Fitting a helical minibinder to an ArsR-type protein

A protein surface that mixes oily side chains with charged ones sets a binder two tasks at once: it has to shield the oily groups from water without stranding a charge away from both solvent and a partner. That was the problem posed by this target, a bacterial HTH arsR-type domain-containing protein, and the candidate was a minibinder of 63 residues. Every complex here was modeled and every binding outcome predicted from those models, with nothing measured.

Target sequence: MREKSNSADMAYKVKADFLRALSHPLRLKIIEILKHGEKSVGTLVKQLGIQQSSLSRHLLALRDAGILKSRQERTTVFYSVQDHDVFHVLRPIAVMLRKKFKESESVLFNLSKE

Starting binder: MSRREREKAALIESFEDQIEIAETLIRILESDGNPSADDKQLIAELKELLAKIQAALAKAKAL

Predicted starting complex, target first:
Amino acid sequence: MREKSNSADMAYKVKADFLRALSHPLRLKIIEILKHGEKSVGTLVKQLGIQQSSLSRHLLALRDAGILKSRQERTTVFYSVQDHDVFHVLRPIAVMLRKKFKESESVLFNLSKE
Amino acid sequence: MSRREREKAALIESFEDQIEIAETLIRILESDGNPSADDKQLIAELKELLAKIQAALAKAKAL
């Protein structure tokens, strides 16, 4: 049973929840498409080639995480990036992945020898 | 199934997930229209490492 009064544990949970929202290839692609302006749900469906129900689930997850925002104009729903600082977060993640891939290369080499 | 074999399979699956994420991050960085020289270098290094990891992963899976 975990203590919830520990502020360090809450900070880790907040970081994990945000990172969890970003840790999906399709969600990252949605953010990529929206980088330069808002798009309608219909446009996103066409560009991603997926079912609208699946897209909606991902859009809501990104909105709930504070990464995207939505607006409705008549019958059309549009999404856009709410906080462009998300792109500043993605660059250090790419740097960290480079380091991890370098370490992983030697691990994979050792596995292939045995 | 031995412990070593289970560890290898789990490691391979983890690498496959990381490769997919890395490929998407590269596309995001490339979509910047006017990437900085530092971003261009990061992208090139990631692509080179990704190619090496994918080759090593394919070799490990063949064993």
């Amino acid at each position: 049973m975990r203590e919830k009064s520990n502020s360090a544990d809450m900070a880790y949970k907040v970081k994990a929840d945000f990172l969890r929202a970003l840790s999906h290839p399709l969600r990252l692609k949605i953010i990529e498409i929206l980088k330069h302006g808002e798009k309608s749900v219909g446009t996103l469906v066409k560009q991603l080639g997926i079912q609208q129900s699946s897209l909606s689930r991902h859009l809501l997850a990104l909105r709930d995480a504070g990464i995207l925002k939505s607006r409705q104009e008549r019958t059309t729903v549009f999404y856009s990036v709410q906080d462009h600082d998300v792109f500043h977060v993605l660059r250090p993640i790419a740097v960290m992945l480079r380091k991890k891939f370098k370490e992983s290369e030697s691990v994979l080499f050792n596995l292939s020898k045995e | 199934m031995s412990r070593r074999e289970r560890e290898k399979a789990a490691l391979i699956e983890s690498f496959e997930d990381q490769i997919e994420i890395a490929e998407t991050l590269i596309r995001i960085l490339e979509s910047d229209g006017n990437p900085s020289a530092d971003d261009k270098q990061l992208i090139a290094e990631l692509k080179e490492l990704l190619a090496k990891i994918q080759a090593a992963l394919a070799k490990a899976k063949a064993l």

Each mutant carried a single mutation in the binder and was compared with the reference, meaning the best design up to that point. The starting binder, which could not be placed on the target with confidence, was the first reference.

Leu42Phe put an aromatic ring on the binder's second helix, where the leucine had no reliable contacts to report. The mutant came out behind in the prediction. Its placement was also uncertain, so no contact explained the result.

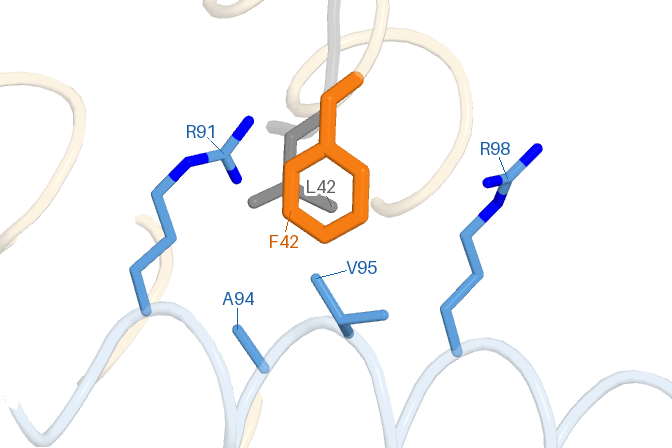
Leu42Phe, with the old side chain in gray, the new one in orange, and target residues Arg91, Ala94, Val95 and Arg98 in blue. Only one of the repeated predictions is pictured each time, with dashes for its possible hydrogen bonds; the text follows the consensus of the predictions, so the two can differ.

Ser31Tyr enlarged a small polar residue at the end of the first helix, again with no established partner. It was predicted to diminish binding, and the complex remained unresolved.

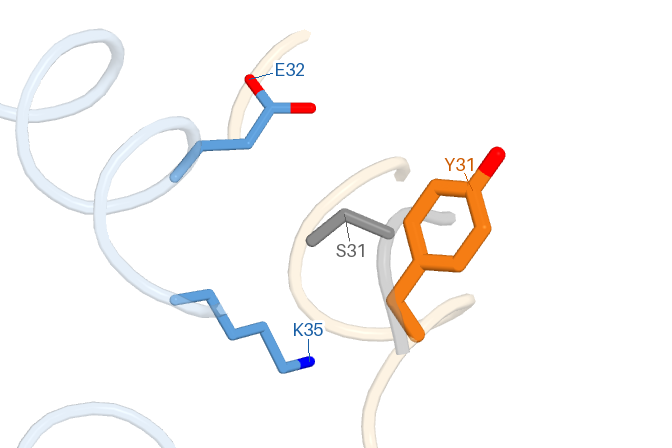
Ser31Tyr beside the target's Glu32 and Lys35.

Arg27Trp exchanged a positive charge on the first helix, its contacts likewise unknown, for a broad ring system. This was a poorer predicted binder. With neither complex dependable, the cause stayed open.

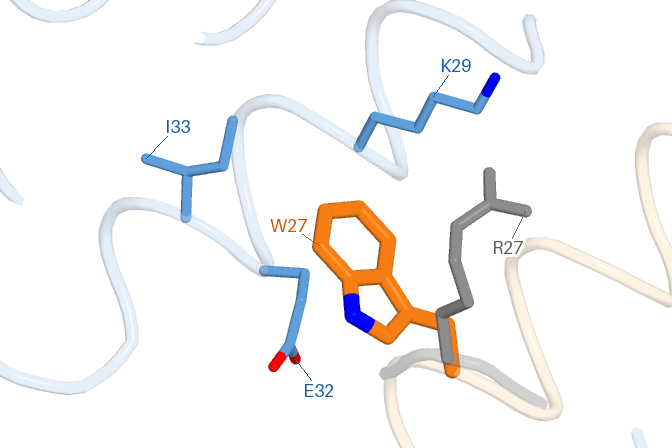
Arg27Trp with target residues Lys29, Glu32 and Ile33.

Gln18Met replaced a polar amide on the first helix, also without a known partner, with a nonpolar chain of similar length. The mutant came out ahead in the prediction and became the reference. The binder now had a credible position, with Met18 against the target's Lys100 and Phe101. Flexible methionine probably suited that ring and the hydrocarbon stem of the lysine better than an amide that needed hydrogen bonds.

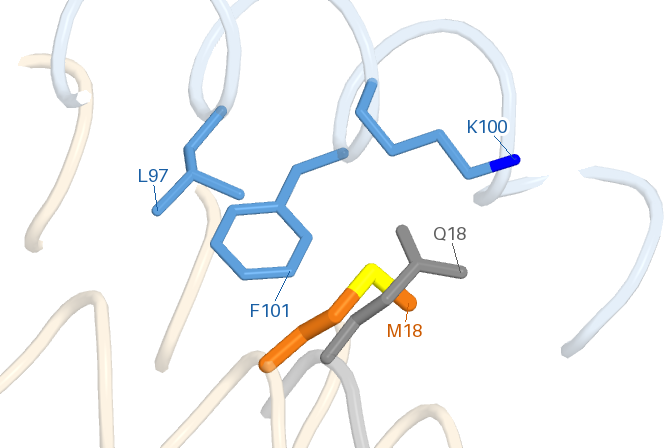
Gln18Met with the target's Leu97, Lys100 and Phe101.

One turn away, Phe15Leu trimmed a side chain that rested on the target's Ser104 and Leu108. The mutation was predicted to diminish binding. The binder's placement became uncertain again, suggesting that leucine could not cover this patch as the larger, flatter ring had.

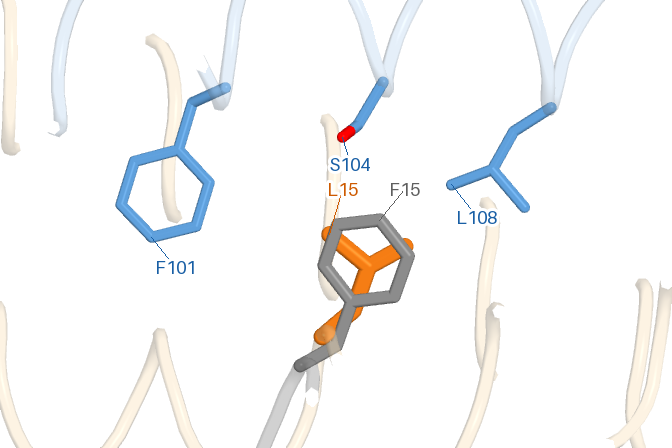
Phe15Leu near target residues Phe101, Ser104 and Leu108.

Glu45Lys reversed the charge of a second-helix residue that lay against the target's Arg98 and formed a salt bridge with it. The result was a far poorer predicted binder, with no trustworthy bound arrangement. An attraction had probably become a repulsion.

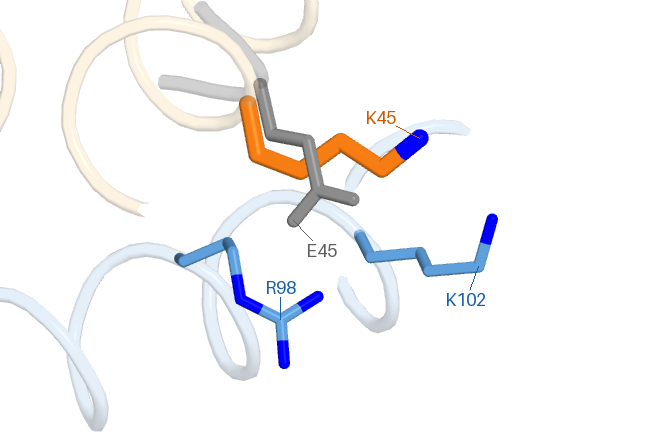
Glu45Lys with the target's Arg98 and Lys102.

Ser31Tyr was then tried with Met18 present, where the serine made a hydrogen bond to the target's Lys35. It came out far behind in the prediction, and the binder lost its defined position. Tyrosine also has a hydroxyl, but carries it at the end of a rigid ring, perhaps too far out to stand in for serine's.

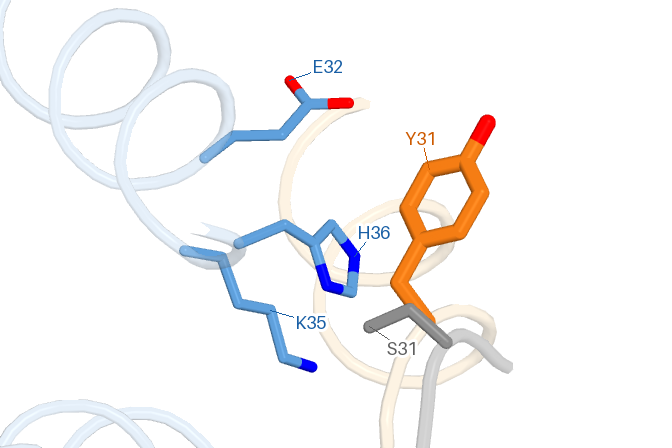
Ser31Tyr with target residues Glu32, Lys35 and His36.

Leu57Lys put a charge on the second helix in place of a leucine that only grazed the target's Leu108. It was predicted to boost binding greatly, and the design with both Met18 and Lys57 became the reference. Lys57 itself had no consistent contact with the target. Elsewhere, binder Arg4 gained a hydrogen bond to the backbone of target Leu111 and a salt bridge with target Glu114, which binder Glu7 also approached. The binder's Lys8 and Leu11 drew away from target Leu111, and its Ala22 from target Phe101. The benefit therefore seemed indirect: a water-loving residue at this margin may have favored a different seating of the helices.

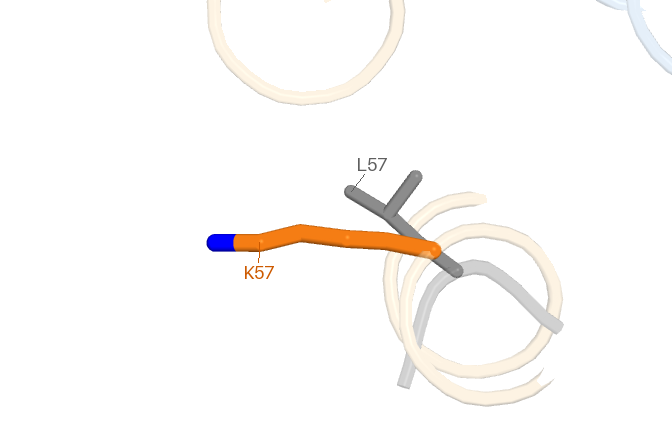
Leu57Lys, with the old binder superimposed on the new pose and no target residue near enough to draw.

Ala22Phe added bulk to the first helix, where alanine just brushed the target's Leu97. This mutant was a much poorer predicted binder. The ring did settle on Leu97, and binder Arg3 gained a salt bridge with target Glu114, but binder Met18 lost Leu97, while binder Leu25 and Leu46 lost target Ala94. The ring seemed to act as a wedge, making its own contact at its neighbors' expense.

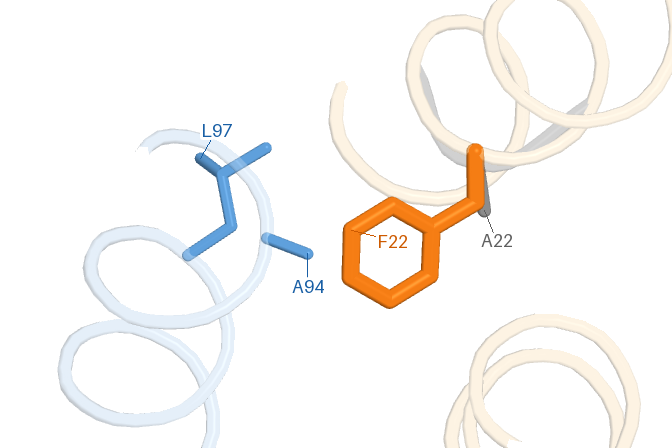
Ala22Phe beside the target's Ala94 and Leu97.

Glu7Thr removed a first-helix negative charge that sat near another, the target's Glu114. Predicted binding was essentially unchanged, and the mutation was not kept. Threonine leaned on target Leu111. The original repulsion may have been mild, softened by water and the binder's nearby Arg4.

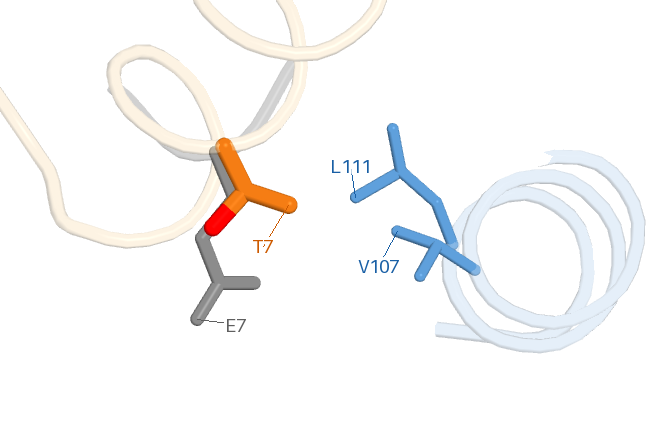
Glu7Thr with target residues Val107 and Leu111.

Ile28Phe enlarged a first-helix residue nestled among the target's Glu32, Phe87 and Leu90, with a backbone hydrogen bond to target Lys35. The mutant fell far behind in the prediction. It could not be positioned reliably, plausibly because the ring did not fit the space isoleucine had filled.

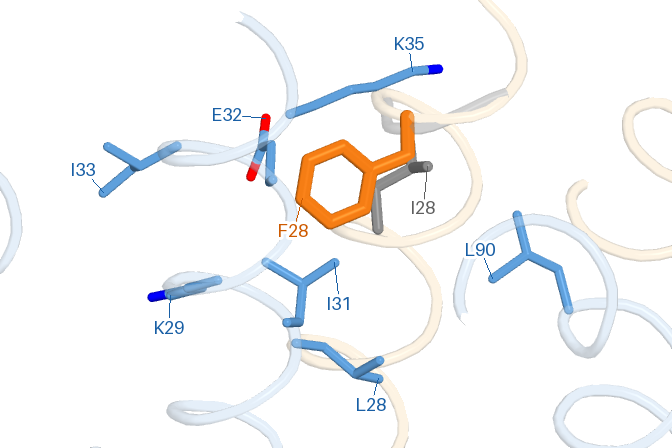
Ile28Phe superimposed on the earlier design's pose, with target residues including Leu28, Glu32, Lys35 and Leu90.

Ile28Thr placed a smaller, polar, similarly branched side chain among those same neighbors. It was predicted to diminish binding sharply. Yet threonine kept the same partners, while binder Arg3 gained a salt bridge with target Glu114 and binder Ser31 a backbone hydrogen bond to target His36. The contacts alone did not explain the loss, though burying a hydroxyl in place of hydrocarbon may have been costly.

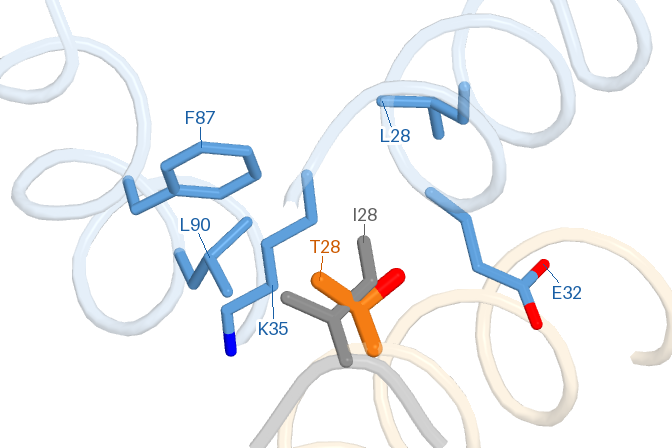
Ile28Thr among the target's Leu28, Glu32, Lys35, Phe87 and Leu90.

Ile28Asp brought a negative charge to that spot between the target's Glu32, Phe87 and Leu90. This was a far poorer predicted binder, lacking a settled position. A carboxylate would be expected to fare badly beside oily groups and another acid. Together, the substitutions here suggested a need for both isoleucine's size and its nonpolar character.

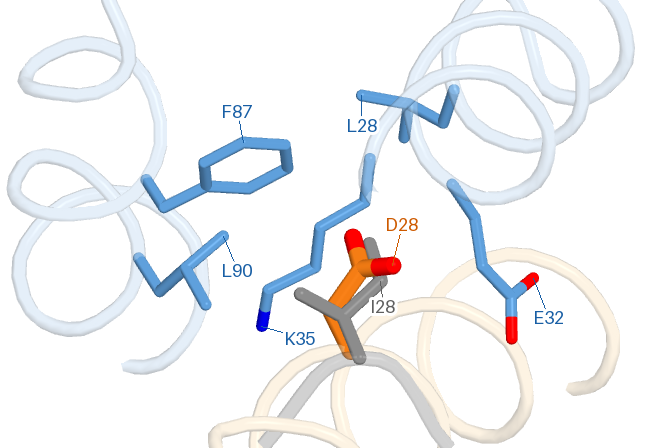
Ile28Asp with target residues Leu28, Glu32, Lys35, Phe87 and Leu90.

Leu25Ile moved the branch point of a first-helix side chain that touched the target's Leu28, Leu90, Ile93 and Ala94. It came out far behind in the prediction. Isoleucine kept Leu90 and Ile93 but missed Leu28 and Ala94. Binder Arg4 lost its links to target Leu111 and Glu114, and binder Glu7 moved away from the latter. Meanwhile the binder's Lys8 and Ala22 returned to target Leu111 and Phe101, and its Asp39 paired with target Arg91. Branching nearer the backbone apparently shifted the fit along the whole interface.

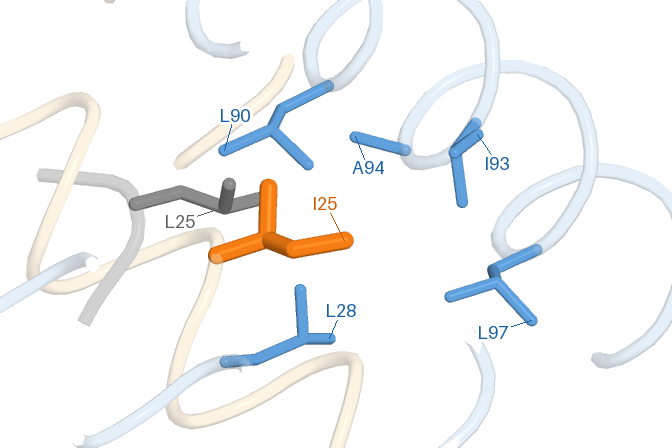
Leu25Ile amid the target's Leu28, Leu90, Ile93, Ala94 and Leu97.

Next door, Thr24His introduced a ring where threonine fitted against the target's Leu28, Lys29 and Glu32. The mutation was predicted to diminish binding greatly. Histidine kept Lys29 and hydrogen-bonded to Glu32 but gave up Leu28. Binder Glu20 also lost its salt bridge with Lys29, and binder Leu25 its contact with target Ala94. The new hydrogen bond probably could not repay the disturbed packing.

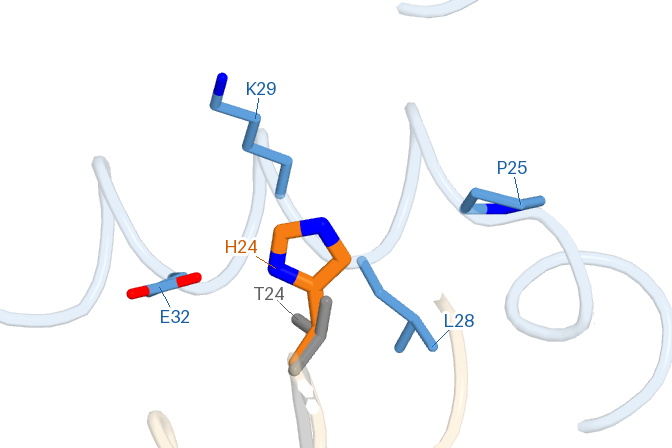
Thr24His with target residues Pro25, Leu28, Lys29 and Glu32.

Glu45Pro replaced the glutamate that, in this reference, formed a salt bridge with the target's Arg91. The mutant was a much poorer predicted binder. Proline only skimmed target Arg98, and although binder Asp38 gained a backbone hydrogen bond to Arg91, binder Leu25 lost target Leu28 and binder Ile28 lost target Leu90. Proline may have distorted the helix, but like lysine it also removed an acid facing the target's arginines, a likely shared cause.

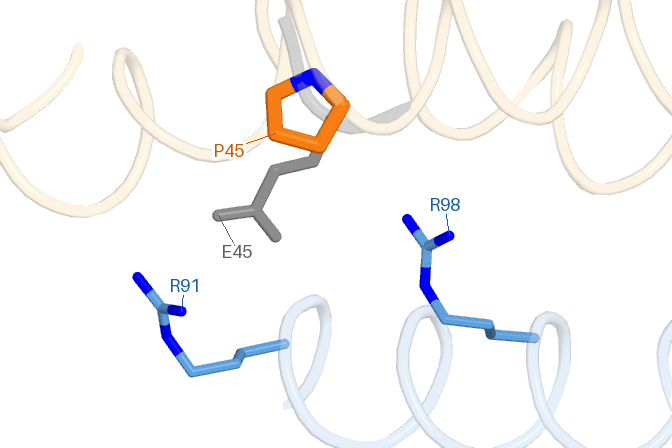
Glu45Pro beside the target's Arg91 and Arg98.

Arg4Tyr altered the residue near the binder's start that hydrogen-bonded to the backbone of target Leu111 and lay against target Glu114 in a salt bridge. The mutant came out about level in the prediction, and arginine stayed. Tyrosine rested on Leu111 instead, so nonpolar contact may have made up for the lost polar links.

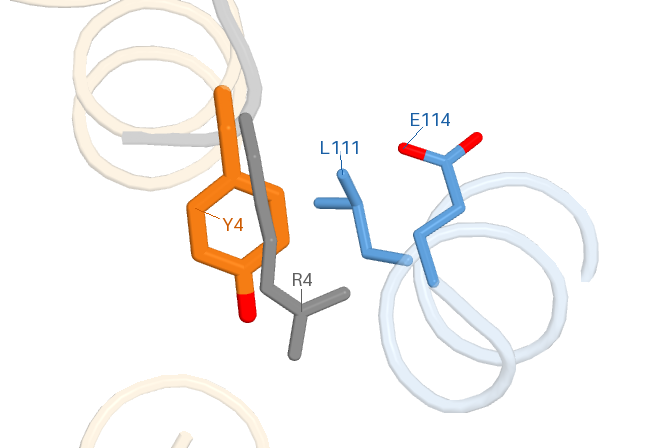
Arg4Tyr with target residues Leu111 and Glu114.

Asp17Phe swapped a first-helix acid lying against the target's Pro25 for an aromatic ring. It was predicted to diminish binding. Phenylalanine touched the same proline and nothing new, while binder Thr24 lost contact with target Glu32. Much of the ring may have been left in water.

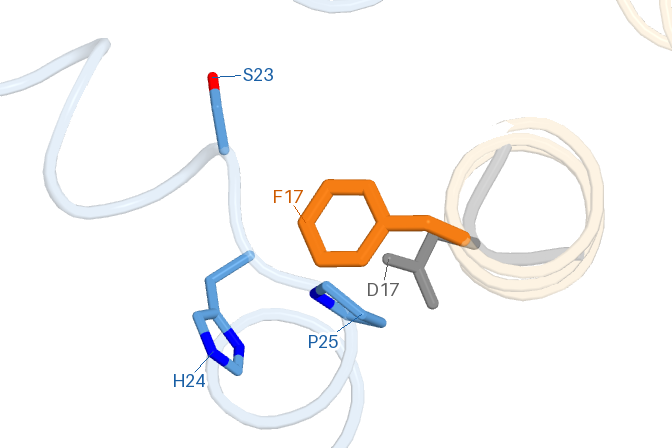
Asp17Phe near the target's Ser23, His24 and Pro25.

Asp32Gln neutralized and lengthened a residue in the loop between the binder's helices, in glancing contact with the target's Lys35. This mutant came out behind in the prediction. Glutamine met Lys35 just as lightly, and binder Arg3 gained a salt bridge with target Glu114. These contacts offered no clear cause, although a longer-range attraction to the lysine may have been lost.

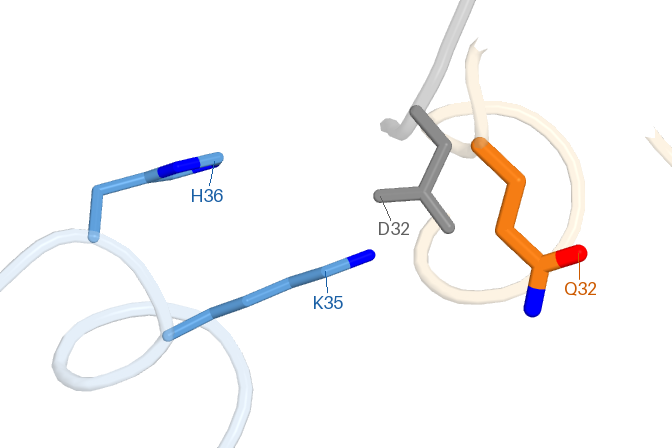
Asp32Gln with target residues Lys35 and His36.

The best design overall carried Gln18Met and Leu57Lys. It was a far better predicted binder than the start, with a confidently modeled interface.

Final binder: MSRREREKAALIESFEDMIEIAETLIRILESDGNPSADDKQLIAELKELLAKIQAAKAKAKAL

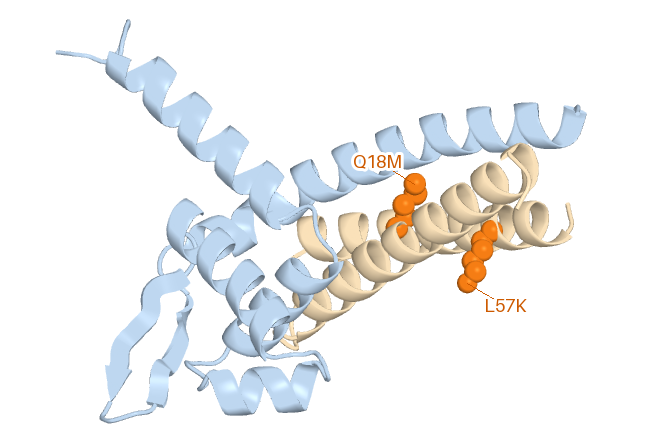
The whole final complex, with the target in pale blue, the binder in pale orange, and the Met18 and Lys57 side chains as orange spheres.

For this target, the predictions favored a closely fitted nonpolar stripe. On the binder's first helix, Leu11, Phe15, Met18, Ile21, Leu25 and Ile28 covered a target surface running from Leu108 through Phe101 and Leu97 to Phe87, supported by Leu42, Leu46, Leu49 and Ile53 on the second helix. Among the side chains tried, the preferences were an aromatic ring at binder position 15, a flexible nonpolar chain at 18, compact residues at 22 and 24, leucine at 25 and isoleucine at 28.

Around that stripe, the predictions favored an acid at binder position 45 facing the target's arginines, serine at 31 near its Lys35, aspartates at 17 and 32, and lysine over leucine at 57, off the interface. Binder positions 4 and 7 each tolerated the alternative tried. The changes to avoid, by these predictions, were extra bulk in snug places, polarity or altered branching within the stripe, and lysine or proline in place of the acid that met the target's positive patch.